# Reading a minibinder's interface with the RCK domain of YjbQ

The starting design is a helical minibinder of 69 residues. It lays its first and third helices across the strands of its target, the RCK C-terminal domain of the putative Na(+)/H(+) antiporter YjbQ from Bacillus subtilis.

Target sequence: PGVMKLLTNQESSLYQINMENSKYDGVILREFPLTGDVIFVRIFRGVDSIVPHGDTRLKLGDRLIVTGSRGYVTDLKKTLEG

Starting design: METLPKKEAYEIGKMFIKYAEKETGKKYDAYKKALNNAFKSAKSDEEMMEKVSKIVKSLAKEAGVGDYQ

From the binder's first helix, Ile12, Met15 and Phe16 cover a target patch around Val41, Arg42 and Phe44. Binder residues Leu4, Met49 and Val52 gather around target Leu14, while Tyr68 in the binder's tail rests against target Leu29, Phe40, His53 and Gly54.

All structures and outcomes here are predicted by a model, and none comes from an experiment. Each round makes one or two swaps in the best design so far, called the reference, and a swap is carried forward only when the variant ranks better.

## The charged rim and the Val41 patch

What happens when the binder's third helix takes the swap glutamate 50 to lysine? The predicted effect is positive, and this variant becomes the reference. Glu50 sits near target Glu11, a like charge, whereas Lys50 lies against that residue. Relief of repulsion may explain the gain in this setting, though it need not matter equally in every design.

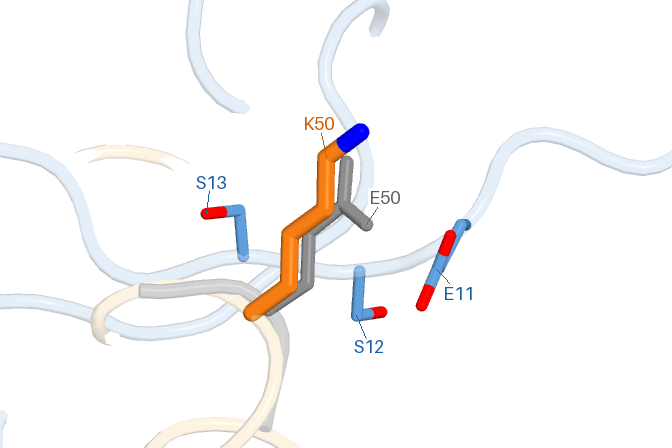
Glutamate 50 to lysine, with the old side chain in gray, the new one in orange, and target Glu11, Ser12 and Ser13 in blue. Dashes in these pictures mark polar contacts in a single prediction; some don't hold up in repeat predictions, and the text doesn't count them.

How does phenylalanine 16 to methionine fare in the first helix? It ranks worse. The ring rests on target Val41, while methionine only grazes Val41 and Val51. Although binder Lys57 gains contact with target Thr67, a flexible chain seems a poor substitute for a broad, rigid ring on this nonpolar patch.

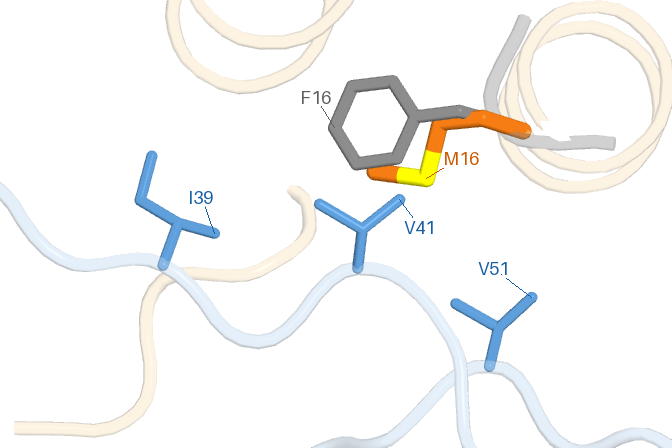
Phenylalanine 16 to methionine, beside target Ile39, Val41 and Val51.

And methionine 15 to glutamate together with phenylalanine 16 to valine? The pair scores below the reference. Glu15 keeps the contact with target Arg42 and adds a salt bridge to it, but the short Val16 hardly reaches target Val41. Lost nonpolar packing may outweigh the new charge pair, though neither swap can be blamed alone.

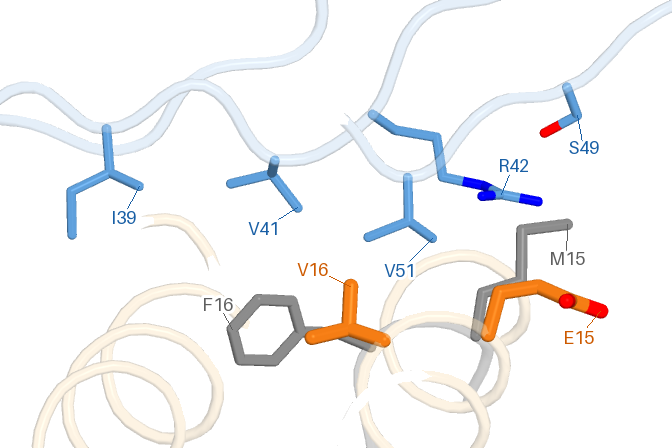
Methionine 15 to glutamate and phenylalanine 16 to valine, with target Ile39, Val41, Arg42, Ser49 and Val51.

What if alanine 9 to leucine, also in the first helix, accompanies phenylalanine 16 to methionine? This variant comes out far behind in the prediction. In the reference, Ala9 just brushes target Leu14 and Phe16 covers target Val41; after the swaps, the binder cannot be placed reliably. Met16 alone costs less, so the leucine probably adds harm, perhaps by crowding a tight space.

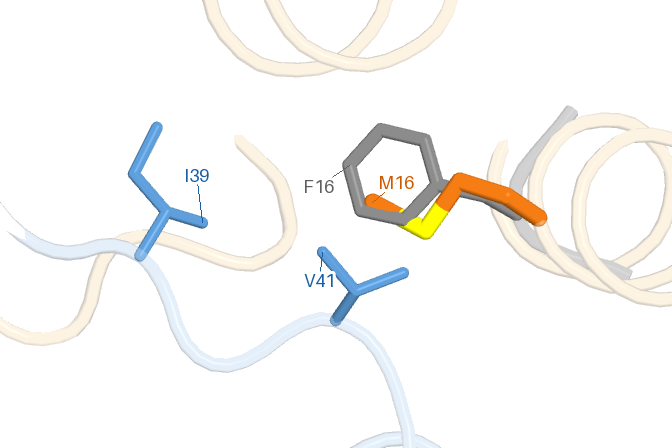
Phenylalanine 16 to methionine, near target Ile39 and Val41.

## The strand surface around Leu14 and Ile65

Where does valine 52 to alanine, in the third helix, leave the design? It ranks about level, so Val52 stays. Alanine gives up most of valine's contact with target Leu14, while the backbone of binder Met49 gains a hydrogen bond to the backbone of that leucine. The loss and the gain may offset each other.

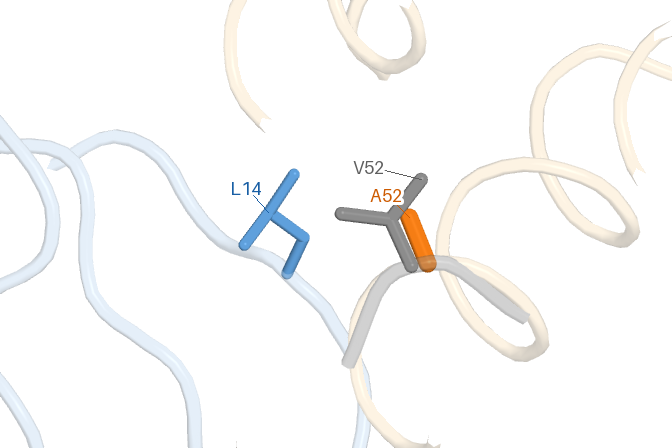
Valine 52 to alanine, next to target Leu14.

What does leucine 4 to tryptophan do in the binder's opening loop? Its predicted effect is negative. Tryptophan keeps leucine's contacts with target Leu14 and Ile65 and also reaches Tyr15 and Gln16. Elsewhere, however, binder Glu8 loses its salt bridge to target Arg63, and binder Ile12 comes off target Phe44. The large ring appears to gain its extra surface by disturbing the neighbouring helix.

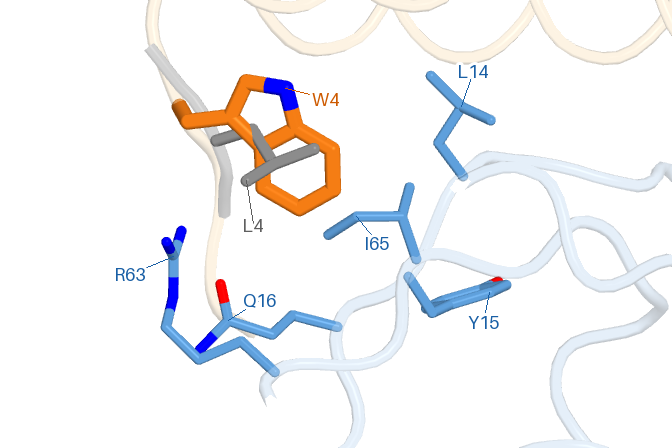
Leucine 4 to tryptophan, among target Leu14, Tyr15, Gln16, Arg63 and Ile65.

How about isoleucine 12 to threonine, in the first helix? It scores far above the reference and takes its place. Ile12 leans on target Phe44 and Ile65, whereas Thr12 sits against Val41 and Arg42 and hydrogen-bonds to the arginine. Binder Met15 now also reaches target Ile50 and Val51, and binder Phe16 reaches Val51. A smaller side chain whose hydroxyl has a partner plausibly lets the helix settle closer, so a polar swap can improve the nonpolar packing around it.

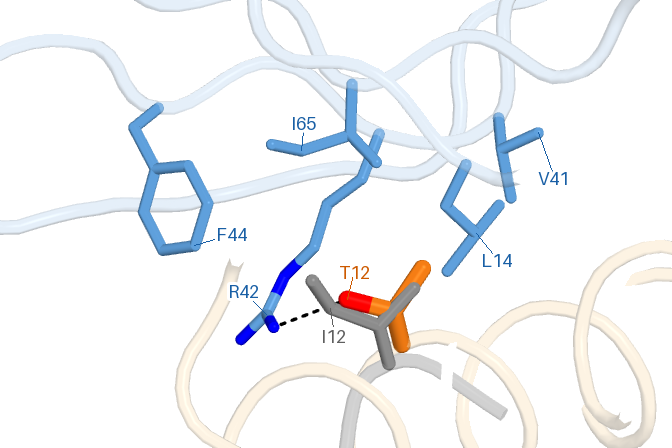
Isoleucine 12 to threonine, with target Leu14, Val41, Arg42, Phe44 and Ile65.

## Beside Ser13 and Arg42

What follows from serine 53 to lysine in the third helix? The design ranks far worse. Ser53 nestles against target Ser13 and hydrogen-bonds to its backbone, but with lysine the prediction settles on no dependable arrangement. A long, charged side chain probably cannot fit where the helix runs so close to the strand.

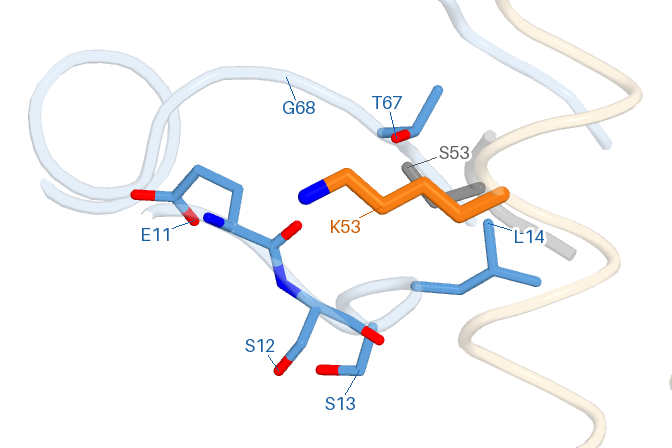
Serine 53 to lysine, with target Glu11, Ser12, Ser13, Leu14, Thr67 and Gly68.

Which way does the ranking move with methionine 15 to aspartate and methionine 49 to leucine? The variant comes out behind. Leu49 touches target Leu14 just as methionine does. Asp15 forms a salt bridge with target Arg42 but lets go of Ile50 and Val51, and the hydrogen bonds from binder Thr12 to Arg42 and from binder Tyr68 to target Pro52 disappear. An acid at position 15 again looks like a poor trade, although it is never tested alone.

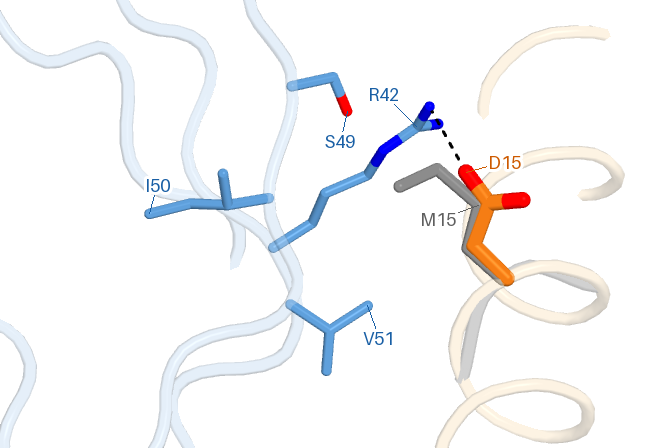
Methionine 15 to aspartate, beside target Arg42, Ser49, Ile50 and Val51.

What of glutamate 11 to aspartate in the binder's first helix? The predicted effect is neutral, and the reference stands. Both acids only skim target Arg42, so shortening the side chain presumably has little to disturb.

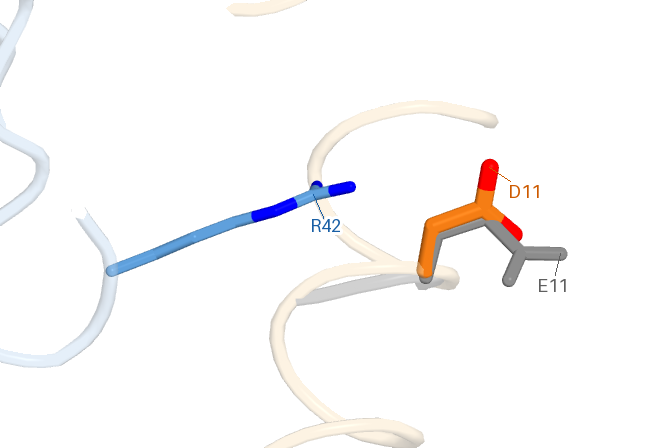
Binder glutamate 11 to aspartate, near target Arg42.

## The end loops and the third helix

How do glutamate 2 to proline and glutamine 69 to asparagine, at opposite ends of the binder, fare together? They score about even with the reference. Position 2 grazes target Gln16 either way, and Asn69 loses glutamine's faint touch on target Phe32, Pro33 and Leu34. Binder Met1 also leaves target Thr74 and Lys77, which suggests that these outlying contacts count for little.

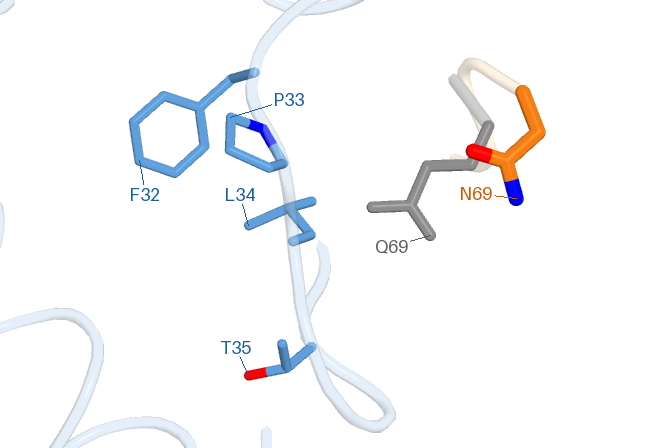
Glutamine 69 to asparagine, with target Phe32, Pro33, Leu34 and Thr35.

What does valine 52 to phenylalanine bring? The predicted effect is strongly negative. The ring keeps valine's contact with target Leu14 and extends to Val41, but binder Val56 loses its own hold on Val41, and binder Tyr68 loses its hydrogen bond to target Pro52. Since alanine is tolerated here, the likely problem is excess bulk that displaces neighbours.

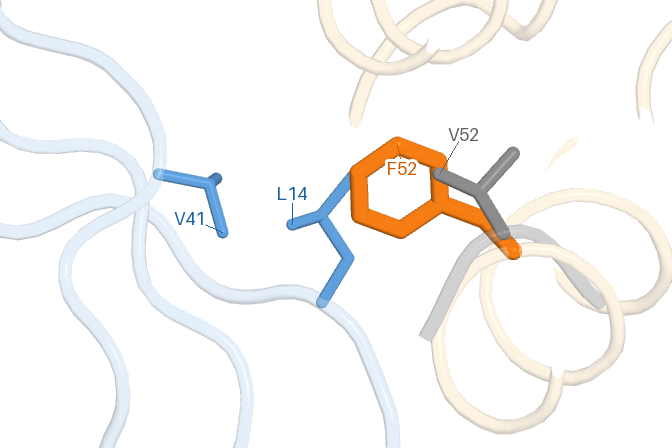
Valine 52 to phenylalanine, with target Leu14 and Val41.

Suppose serine 53 to asparagine is paired with tyrosine 68 to valine: what then? The design ranks about the same, and neither swap is kept. Asn53 trades serine's hydrogen bond to target Ser13 for bonds to the backbone and side chain of Ser12. Val68 holds on to target Leu29, Phe40 and His53 but loses Pro52 and Gly54. Binder Phe16 and Val56 both gain target Ile39, while binder Lys57 loses its salt bridge to target Asp37. These changes may cancel, so neither swap is shown to be neutral by itself.

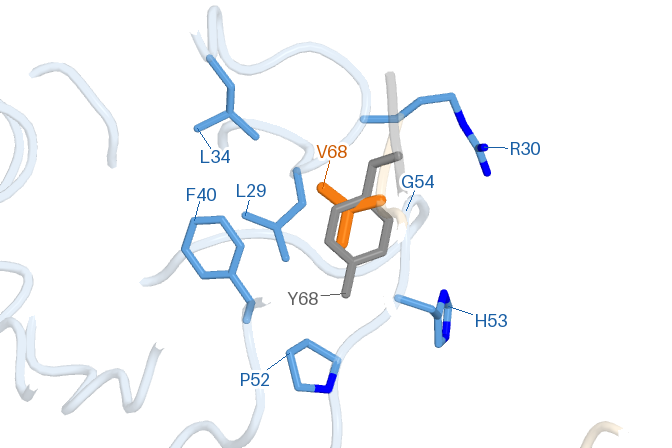
Tyrosine 68 to valine, among target Leu29, Arg30, Leu34, Phe40, Pro52, His53 and Gly54.

What comes of leucine 4 to isoleucine with tyrosine 68 to phenylalanine? This pair comes out ahead in the prediction, and both swaps enter the reference. Ile4 stays on target Leu14 and Ile65 and exchanges Gln16 for Tyr15. Phe68, lacking the hydroxyl, gives up target Pro52 and the hydrogen bond to its backbone, but keeps the other ring contacts and adds Arg30. Binder Met1 gains target Arg70, while binder Lys50 eases off target Glu11. A better nonpolar fit at either swapped position could be responsible, and this round cannot separate them.

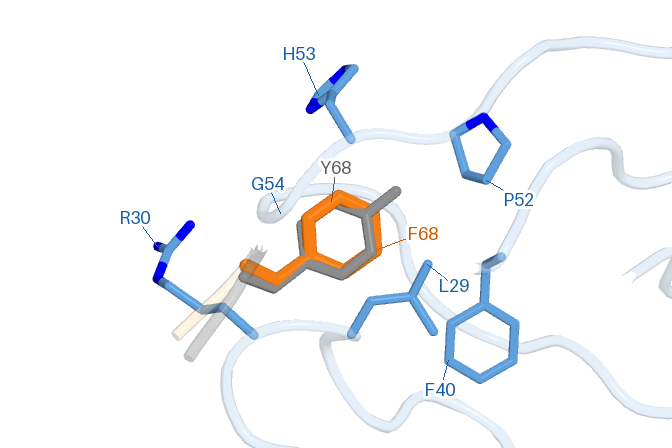
Tyrosine 68 to phenylalanine, among target Leu29, Arg30, Phe40, Pro52, His53 and Gly54.

How does this reference respond to lysine 50 to glutamate, which restores the starting residue? The two score about level, and Lys50 stays. Here lysine only brushes target Glu11, Ser12 and Ser13, and glutamate brushes just the serines. With position 50 so loosely engaged, its charge seems to matter less than it does in the starting design.

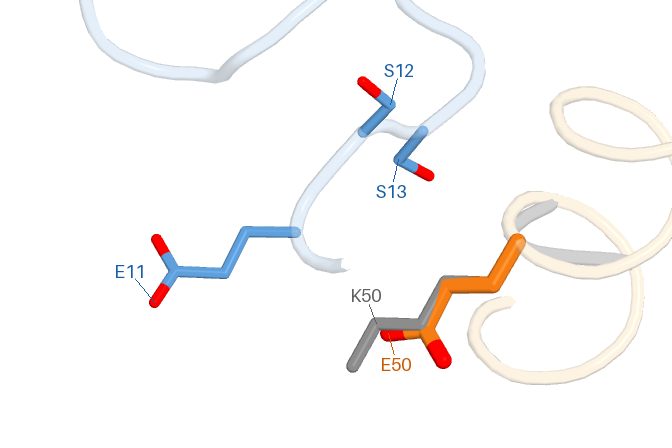
Lysine 50 to glutamate, near target Glu11, Ser12 and Ser13.

And glutamate 2 to aspartate in the opening loop? The ranking is essentially unchanged, so Glu2 remains. The shorter acid loses the hydrogen bond to target Gln16 and finds no lasting partner. Binder Met1 leaves target Arg70, while binder Lys50 gains a salt bridge to target Glu11. These peripheral contacts may be minor, or they may balance out.

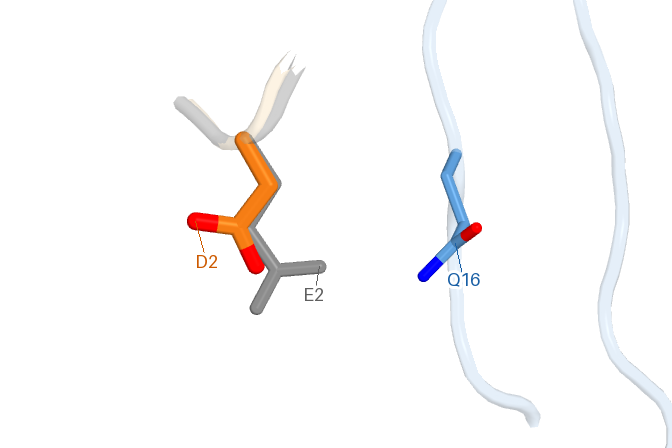
Glutamate 2 to aspartate, beside target Gln16.

What is the effect of serine 53 to tryptophan? The variant scores far below the reference. Serine fits against target Ser13 and bonds to its backbone, whereas the tryptophan variant has no trustworthy placement on the target. Lysine and tryptophan differ greatly in chemistry yet fare alike, and the smaller asparagine is tolerated in a pair, so size is the likely obstacle.

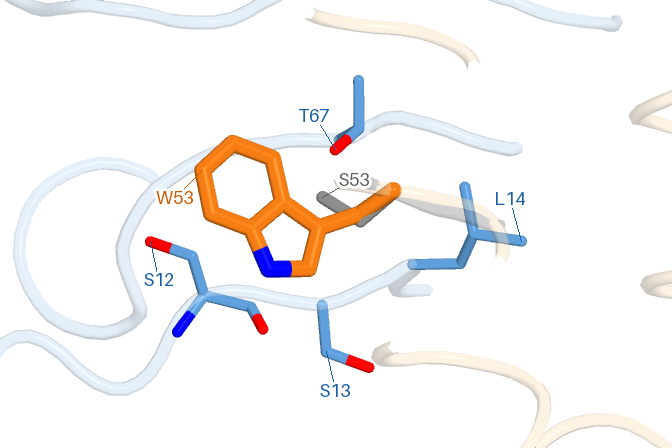
Serine 53 to tryptophan, with target Ser12, Ser13, Leu14 and Thr67.

## The whole interface

The best design of the series ranks far better than the start, and its interface is predicted with confidence. It carries leucine 4 to isoleucine, isoleucine 12 to threonine, glutamate 50 to lysine and tyrosine 68 to phenylalanine.

Its sequence: METIPKKEAYETGKMFIKYAEKETGKKYDAYKKALNNAFKSAKSDEEMMKKVSKIVKSLAKEAGVGDFQ

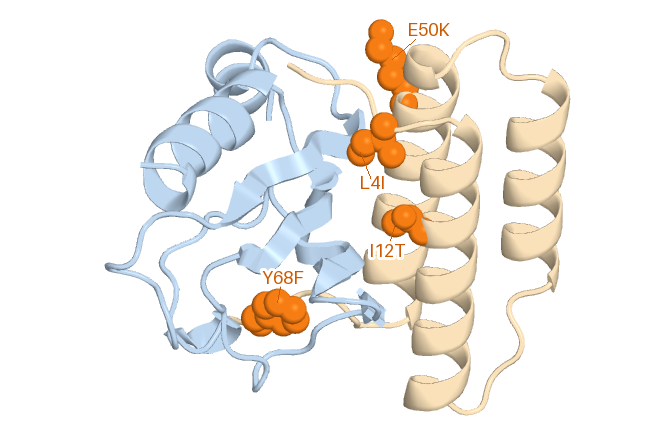
The final complex, with the target in pale blue, the binder in pale orange and the side chains that differ from the start as orange spheres.

So what does this target want from a binder? Along the first helix, the predictions favor a small hydrogen-bonding threonine at position 12, facing target Arg42. Beside it they favor an aromatic ring at 16 and, less certainly, a long nonpolar chain at 15, together covering target Val41, Ile50 and Val51. Along the third helix they favor compact residues: valine or alanine at 52 by target Leu14, and a small polar side chain at 53 that can bond to the target's backbone. Lysine at 50 helps or is neutral, depending on its surroundings. In the loops, isoleucine at 4 and phenylalanine at 68 are favored as a pair, while binder positions 2, 11 and 69 appear indifferent to the swaps tried.

The predictions argue most strongly against bulk at binder positions 52 and 53, and probably at 9. They also disfavor tryptophan at 4, loss of the ring at 16 and, in the pairs tested, an acid at 15. On this surface, an added contact or salt bridge is not expected to help when it costs the packing and hydrogen bonds around it.